The target was a DUF937 domain-containing protein from Hyphomicrobiales.

Target sequence: MGILDGLLGNVLSALKGQGSSPEALGETLNKALANTQFGSLDGVLSQLQSSGLGTQVASWLGQGDNLPISADELRSALGNEQLQKLGTQLGIPMDQVGELLAKVLPPTVDKLSPDGMLKPPIGPTPG

Starting nanobody, numbered sequentially along the chain rather than by an antibody scheme: QVQLQESGGGLVQAGGSLRLSCAASGSPAIILDMDWDRQAPGKQRELVATINNGGSTDYADSVKGRFTISRDNAKNTVYLQMNSLKPEDTAVYYCNAGVHRLLSGSYNYWGQGTQVTVSS

Modelled complex:
């Protein structure tokens, strides 16, 4: 409760208001990420994958339930300097960027993920 | 764009071992699956082993128990450990990566191939 909940809600509403679709939200995030070393959502996910969070990324791209990611995991993988740059672009304090990304990344990536693009198994899979 | 480079092929006697490597480089992208395929002379290309970005693996029946695929996400590299090699394993081995870009779609990239020759 408190003023921070209201500010986070205003940021989420602004992001939704700028884009009513996952594609528009993704483009907005990509513009904010352009001034970071990641350059885009693809760069962020590539960094998460390289930093030991590949299981979470895979769950967002797959057909099952999305695994959560914490703000602390995001800070550790992406670094405070880059989160501060992103916060400046989004108009939110750096300490809220991790929480924002933790909330929006899984569903945004899931909605932008490929439909049924996994290669079929080449034979029976051990069970 | 993503570039794939295989290495580790060569000539080996039956019963021997080889380890293939495939390194991915280029623009940041989400690599979904990485595979090894092979093509023997006069035969169709066949999938040998696959590993997804979560680490789950699958193998062709002809190589189960002899080949092991593994992946180092920090290096964007996939490996194929080939043990107990047989003359019928002789082929060009190709690396493949299924890649997704969130606003552009999915693509498959192939390496140039590395020759494996198993002599009897």
């Amino acid at each position: 409760m408190g003023i921070l909940d209201g500010l986070l809600g205003n940021v989420l509403s602004a992001l939704k208001g700028q884009g009513s679709s996952p594609e528009a939200l993704g483009e907005t995030l990509n513009k904010a990420l352009a001034n970071t070393q990641f350059g885009s959502l693809d760069g962020v996910l590539s960094q998460l994958q390289s930093s030991g969070l590949g299981t979470q990324v895979a769950s967002w791209l797959g057909q099952g339930d999305n695994l959560p990611i914490s703000a602390d995991e995001l800070r550790s993988a992406l670094g405070n300097e880059q989160l501060q740059k992103l916060g400046t672009q989004l108009g939110i304090p750096m300490d809220q960027v991790g929480e924002l990304l933790a909330k929006v990344l899984p569903p945004t990536v899931d909605k932008l993920s490929p439909d049924g693009m996994l290669k079929p198994p080449i034979g029976p899979t051990p069970g | 764009q993503v570039q794939l480079q295989e290495s580790g092929g060569g000539l080996v006697q039956a019963g021997g071992s080889l380890r293939l490597s495939c390194a991915a480089s280029g623009s940041p992208a989400i690599i979904l699956d990485m595979d090894w395929d092979r093509q023997a002379p006069g035969k169709q290309r066949e999938l040998v082993a696959t590993i997804n970005n979560g680490g789950s693996t699958d193998y062709a029946d002809s190589v189960k128990g002899r080949f092991t695929i593994s992946r180092d996400n920090a290096k964007n590299t996939v490996y194929l450990q080939m043990n107990s090699l047989k003359p019928e394993d002789t082929a060009v081995y190709y690396c493949n990566a299924g890649v997704h870009r969130l606003l552009s779609g999915s693509y498959n990239y192939w390496g140039q191939g590395t020759q494996v020759t198993v002599s009897s």

All structures and binding outcomes described here were computed, and none was measured.

The first step introduced T57Q + R101Y into the nanobody. T57, in CDR2, had no consistent contact with the target, while R101, in CDR3, lay against target D42. The modelled interface was essentially unchanged, and neither mutation was kept. Q57 remained out of contact, and Y101 rested on target D42 as the arginine had, which suggested that a positive charge was not required beside this aspartate.

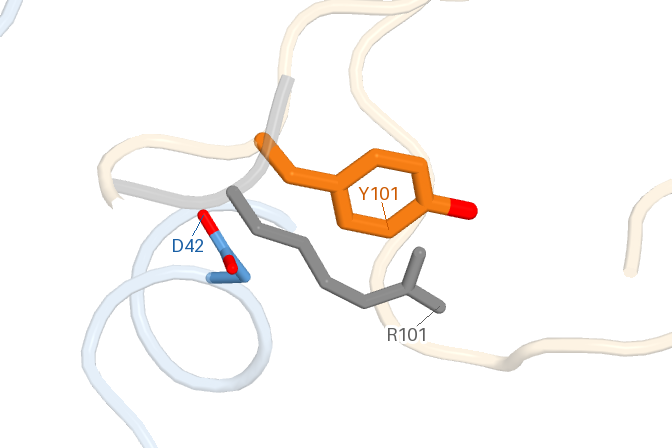
R101Y beside target D42, with the old side chain in gray, the new one in orange and target residues in blue. Each close-up shows one of several predicted models, with close polar atoms joined by dashes; the description keeps to bonds found in a majority of the models.

Step 2 made N96Y + L102E + N108T, all in CDR3. N96 had hydrogen-bonded to target K119, which N108 only grazed. L102 had nestled among target L41, L45, V109 and L112, with a backbone hydrogen bond to target D42. The result was a predicted loss, and the starting design was retained. The variant could not be placed reliably on the target. A carboxylate would be poorly suited to a hydrophobic pocket next to an aspartate, although removing the N96 hydrogen bond could also have contributed.

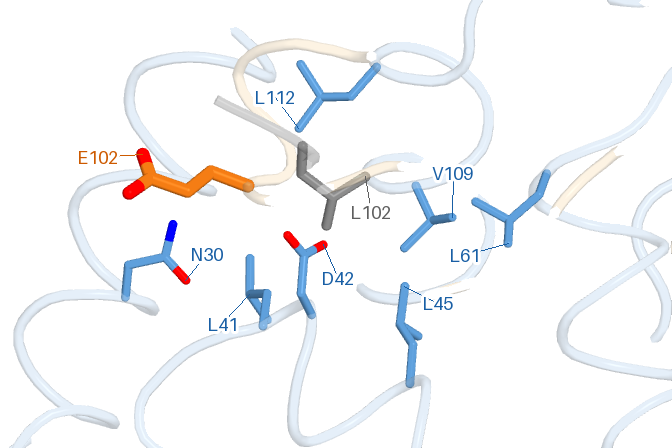
L102E with target L41, D42, L45, V109 and L112.

In step 3, Y59S shortened a CDR2 tyrosine that brushed target I122. The prediction hardly moved, and the mutation was dropped. The serine made no lasting contact, so the ring's slight touch had apparently been worth little.

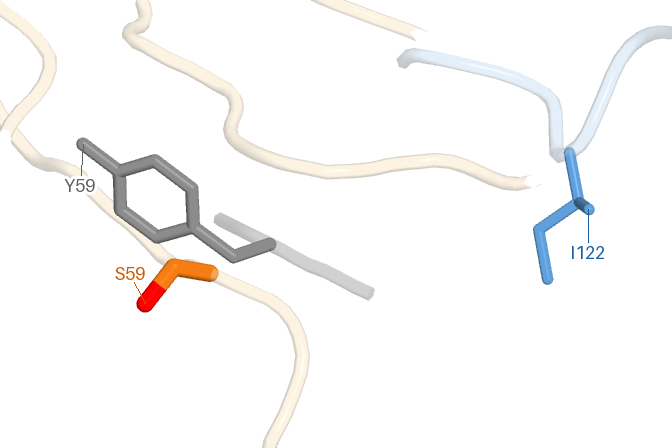
Y59S and target I122.

Step 4 combined L32M + R101Y. L32, in CDR1, had leaned on target L61, and R101 on target D42. The modelled interface improved, making this variant the best design so far. Both new side chains kept the same partners, so the contacts did not explain the gain. Because R101Y had made no evident difference alongside T57Q, the flexible methionine was the likelier contributor, perhaps through a better fit to the hydrophobic surface, but it was never tested alone.

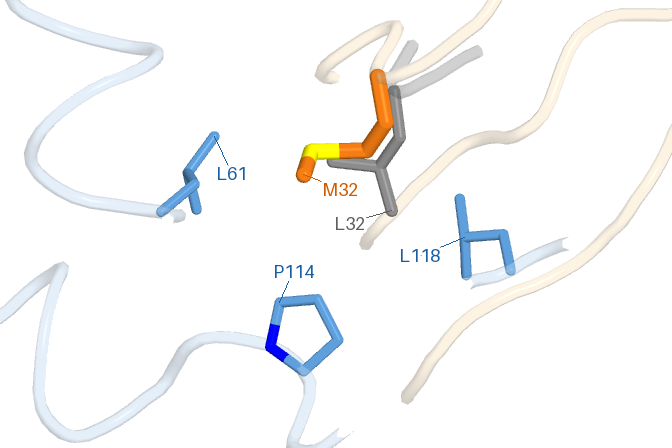
L32M with target L61, P114 and L118.

To this design, step 5 added I30F + D33W + N52D. In CDR1, I30 had rested against target L45 and D33 had only skimmed target L118, while N52, in CDR2, had no regular partner. A large predicted gain followed, and all three mutations were carried forward in the new best design so far.

F30 spread across target Q49, G54, V57, A58, L61 and M117, and W33 lay against target K119 and P120, whereas D52 stayed out of contact. Neighbouring nanobody residues also changed partners. M32 moved from target L61 to M117, N53 traded its contact with target A58 for hydrogen bonds to target Q49 and the G54 backbone, and H100 lost its hydrogen bond to the target L112 backbone. Small helical residues such as glycine and alanine leave room for a flat ring, so the broad burial of F30 was a plausible source of the gain, though this step could not separate the mutations.

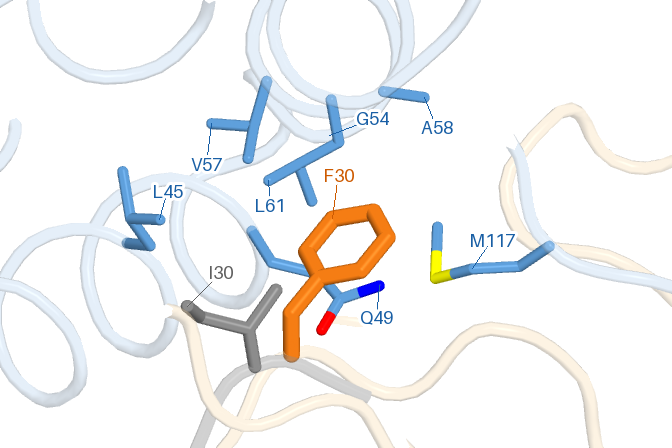
I30F with target L45, Q49, G54, V57, A58, L61 and M117.

Step 6 altered adjacent CDR3 residues through Y101F + L102G. Y101 had been lying on target D42, and L102 had touched target L41, D42, V109 and L112 while hydrogen-bonding to D42 through its backbone. The modelled interface deteriorated sharply, and the pair was discarded. No dependable binding mode emerged. Glycine would both empty the hydrophobic pocket and loosen the loop, which seemed a greater disturbance than removing the tyrosine hydroxyl.

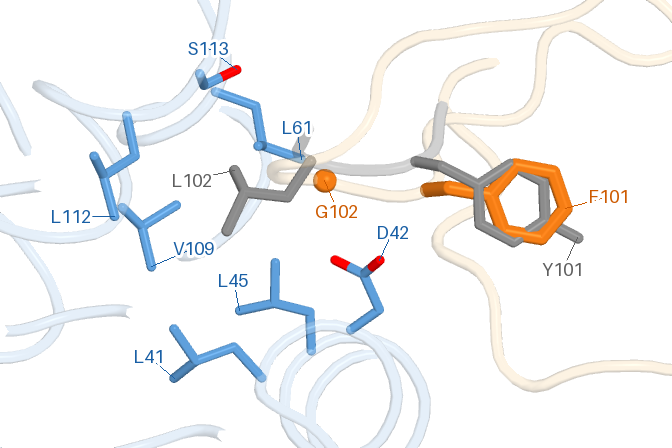
Y101F + L102G with target L41, D42, V109 and L112.

F30L + T50S + D58Y made up step 7. F30 had covered the target patch formed by Q49, G54, V57, A58, L61 and M117. In CDR2, T50 had just reached target K119, and D58 had no stable contact. The predicted loss was large, so the step 5 design stood. The variant's position on the target was uncertain. Of the residues replaced, F30 had by far the broadest contact, and a smaller, branched leucine probably could not cover the same surface.

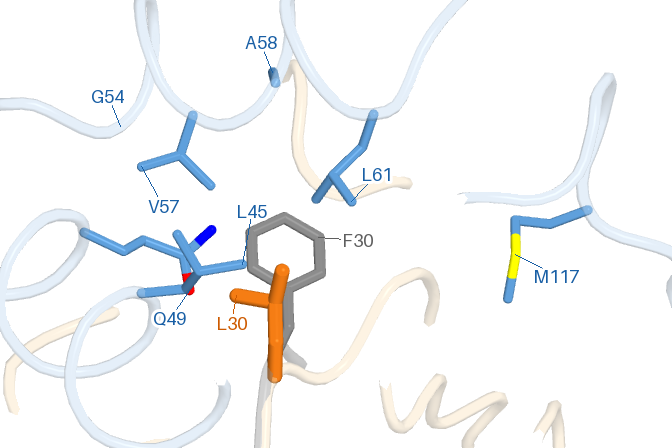
F30L with target Q49, G54, V57, A58, L61 and M117.

Step 8 tested A29I alone, at a CDR1 alanine lightly touching target S46 and Q49. It was rejected after a steep deterioration of the modelled interface. No convincing arrangement of the complex was found. The alanine sat close to a target helix, where a larger, β-branched side chain may have clashed or distorted the loop that presented F30. A faint contact evidently did not guarantee spare room.

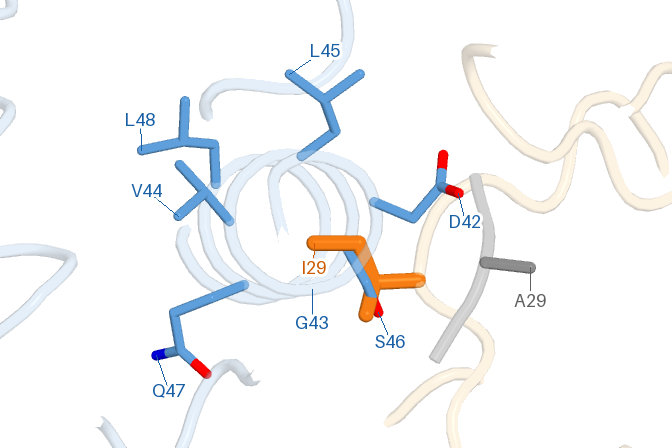
A29I, with the variant overlaid on the earlier design's pose, near target D42, G43, L45 and S46.

Step 9 paired F30L + Y59F. F30 occupied its patch around target V57, A58 and L61, and Y59 by now had no persistent target contact. This produced a large predicted loss and left the best design so far as it was. Again the nanobody could not be positioned with confidence. Y59F removed only a hydroxyl at a position that had earlier tolerated serine, so the mutation shared with step 7, F30L, was the probable cause of both losses.

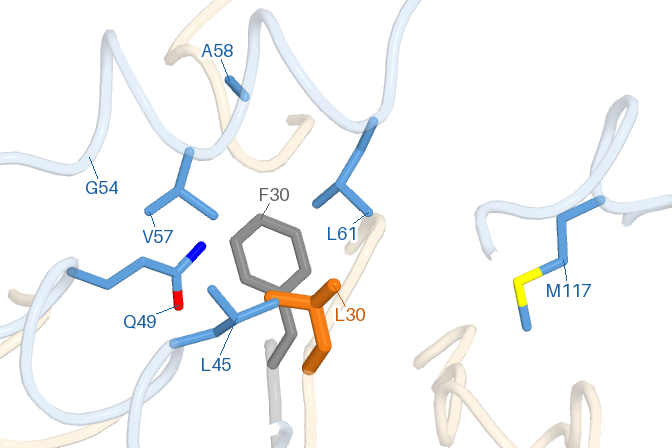
F30L shown with target L45, Q49, V57, A58, L61 and M117.

In step 10, Y101S replaced the tyrosine resting on target D42. The modelled interface deteriorated, and tyrosine was kept. S101 formed a hydrogen bond to target D42, but nanobody L103 lost its contact with target L112. An exposed hydrogen bond competes with water and may have been poor compensation for a large side chain, such as tyrosine or the original arginine, that could cover the aspartate and help seat the loop.

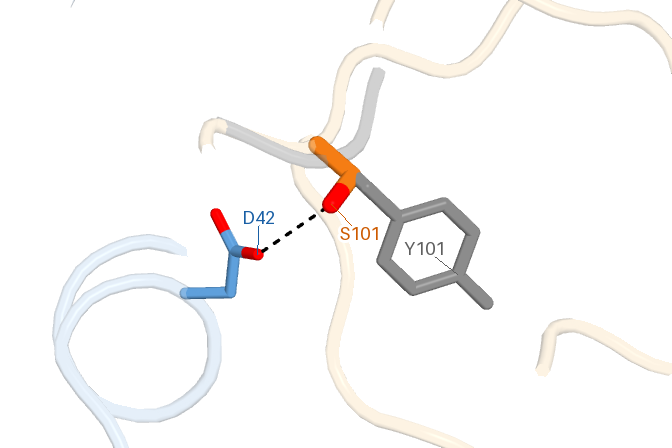
Y101S beside target D42.

Step 11 exchanged one aromatic residue for another with W33Y, where the tryptophan had lain against target K119 and P120. There was neither a clear predicted gain nor a loss, and W33 stayed. The tyrosine held no steady contact with the target. The tryptophan's contacts therefore appeared dispensable, which pointed further toward F30 as the main contributor in step 5.

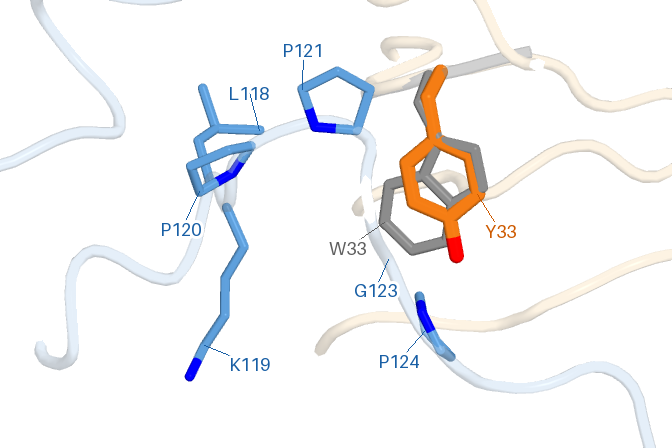
W33Y with target L118, K119, P120 and P121.

Step 12 introduced A29L + H100M. A29 had been grazing target S46 and Q49, while H100, in CDR3, had touched target L61 and hydrogen-bonded to target S113. The modelled interface deteriorated markedly, and neither mutation was adopted.

L29 made a backbone hydrogen bond to target S46, and M100 kept the contact with target L61 but not the bond to S113. Nanobody P28 gained a contact with target D42, and N53 with target A58, while F30 slid toward target L45 and away from A58 and M117. As with isoleucine, extra bulk at position 29 may have displaced CDR1, although the missing histidine bond was another possible cause.

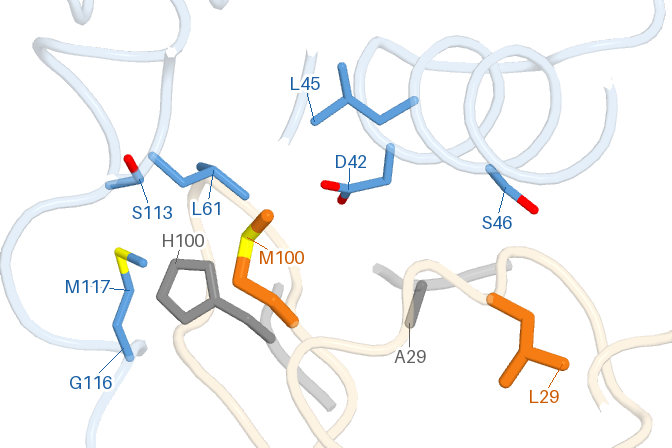
A29L + H100M with target D42, L45, S46, L61, S113 and M117.

Step 13 swapped isomers with I31L + L103I. I31, in CDR1, had hydrogen-bonded through its backbone to target Q49, and L103 had rested on target L112. A predicted loss resulted, and the step 5 design remained in place. L31 preserved the backbone bond, but I103 only brushed target L112, and nanobody N53 lost its bond to the target G54 backbone. Branching nearer the backbone may have shortened the reach of residue 103, though neither mutation was tested separately.

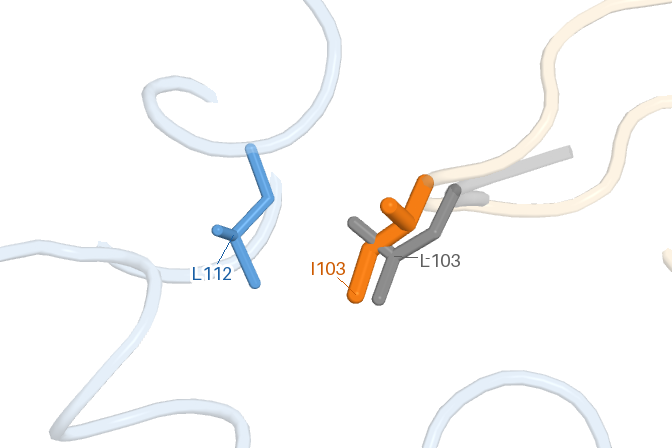
L103I beside target L112.

Step 14 applied P28T + Y101A + L102K. P28, in CDR1, had sat against target G43, Y101 against target D42, and L102 in the pocket lined by target L41, V109 and L112. The combination brought a large predicted loss and was set aside. It yielded no trustworthy model of the complex. Lysine would be costly to bury among hydrophobic residues even with an aspartate nearby, and alanine at 101, like serine, offered little covering surface. The share due to P28T was unknown.

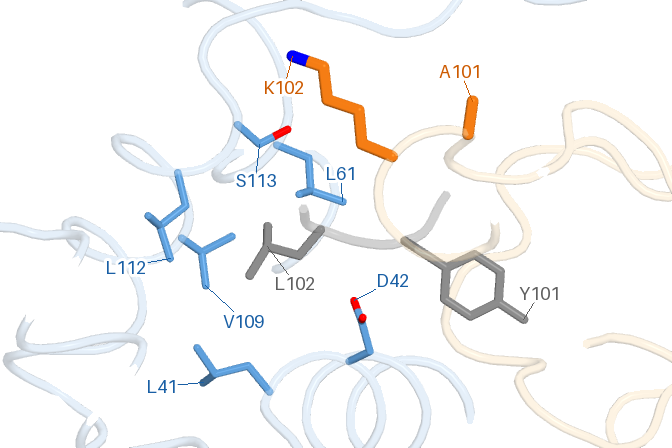
Y101A + L102K, overlaid on the earlier design's pose, with target L41, D42, V109 and L112.

In step 15, P28T + Y101R replaced the proline touching target G43 and the tyrosine touching target D42. The modelled interface deteriorated severely, so the best design so far was unchanged. Where the variant would sit could not be established. Arginine had been accommodated at 101 in the starting design, which cast suspicion on the polar, β-branched threonine. However, the interface had shifted since then, and arginine may no longer have suited it.

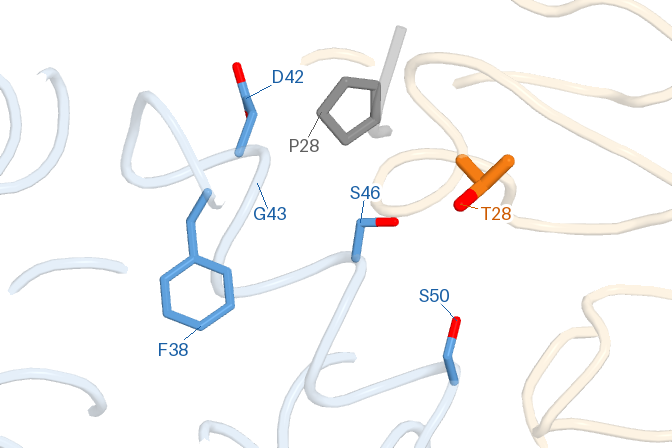
P28T, overlaid on the earlier design's pose, with target F38, D42, G43 and S46.

Step 16 made the single mutation P28L, at the proline lying on target G43. It gave a predicted gain and became the best design so far. L28 only lightly touched target D42, G43 and S46, and nanobody N53 lost its hydrogen bonds to target Q49 and the G54 backbone, so the contacts offered no clear explanation. Leucine may have freed the loop backbone while keeping the position nonpolar. Neither the proline nor the N53 bonds appeared essential.

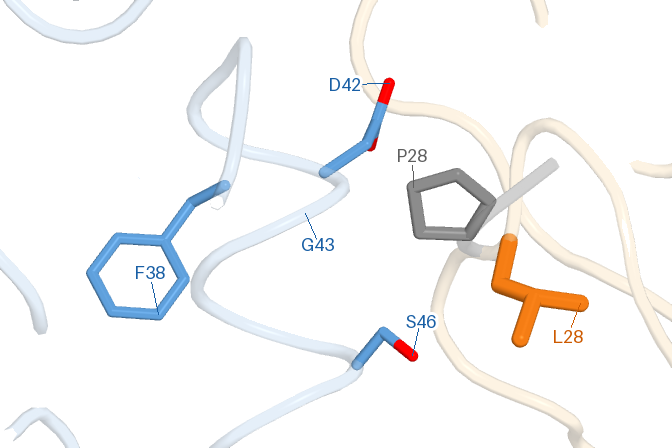
P28L with target F38, D42, G43 and S46.

Step 17 tested L102W in this new background, where the leucine contacted target L41, D42 and L45 and hydrogen-bonded to D42 through its backbone. The outcome was a large predicted loss, and leucine was retained. W102 kept the backbone bond and touched target G26, N30, L41, D42 and L112, but no longer L45. The indole was probably too large to sit as leucine had and extended toward a more polar edge of the pocket, so wider contact did not mean a better fit.

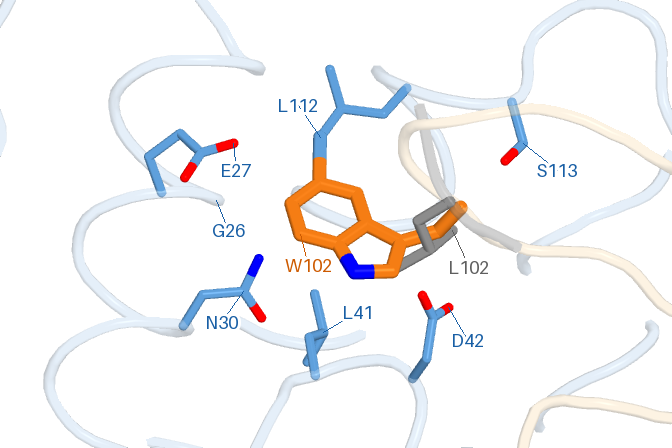
L102W with target G26, N30, L41, D42 and L112.

The best design overall was that of step 16, carrying P28L + I30F + L32M + D33W + N52D + R101Y. It represented a large predicted gain over the start, although its modelled interface was only moderately confident.

Final nanobody sequence: QVQLQESGGGLVQAGGSLRLSCAASGSLAFIMWMDWDRQAPGKQRELVATIDNGGSTDYADSVKGRFTISRDNAKNTVYLQMNSLKPEDTAVYYCNAGVHYLLSGSYNYWGQGTQVTVSS

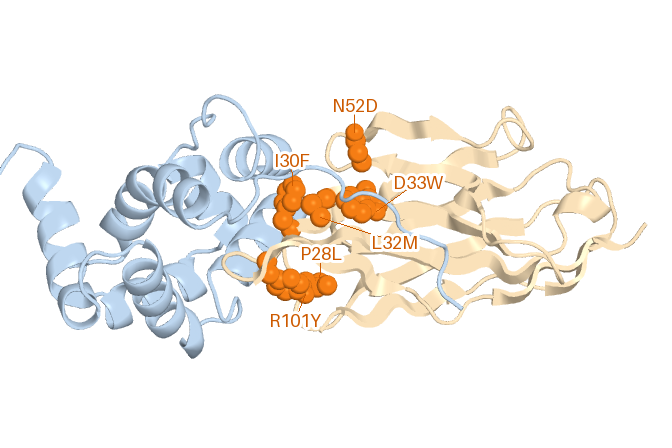
The final complex, with the target in pale blue, the nanobody in pale orange and the side chains that differ from the start as orange spheres.

Taken together, the predictions favored a nanobody with two hydrophobic anchors. One was phenylalanine at position 30, spread over target Q49, G54, V57, A58, L61 and M117; both variants with leucine there fared much worse. The other was leucine at 102, seated against target L41 and L45 with its backbone bonded to target D42. Tryptophan there caused a predicted loss on its own, and glycine, glutamate and lysine appeared only in losing combinations.

Around these anchors, the predictions favored leucine at 28, a small alanine at 29 and a large side chain such as tyrosine at 101. With less direct evidence, they supported methionine at 32 against target M117, histidine at 100 bonded to target S113, and leucine at 103 against target L112. The final model also held a backbone hydrogen bond from I31 to target Q49, a salt bridge from D35 to target K119, and hydrogen bonds from framework N73 and N76 to target S50, none of whose contributions was isolated. Position 33 accepted either tryptophan or tyrosine, and positions 57 and 59 seemed to matter little. The changes the predictions argued against were adding bulk at 29, shrinking 30 or 101, giving 102 a charge or a very different size and, more tentatively, placing threonine at 28.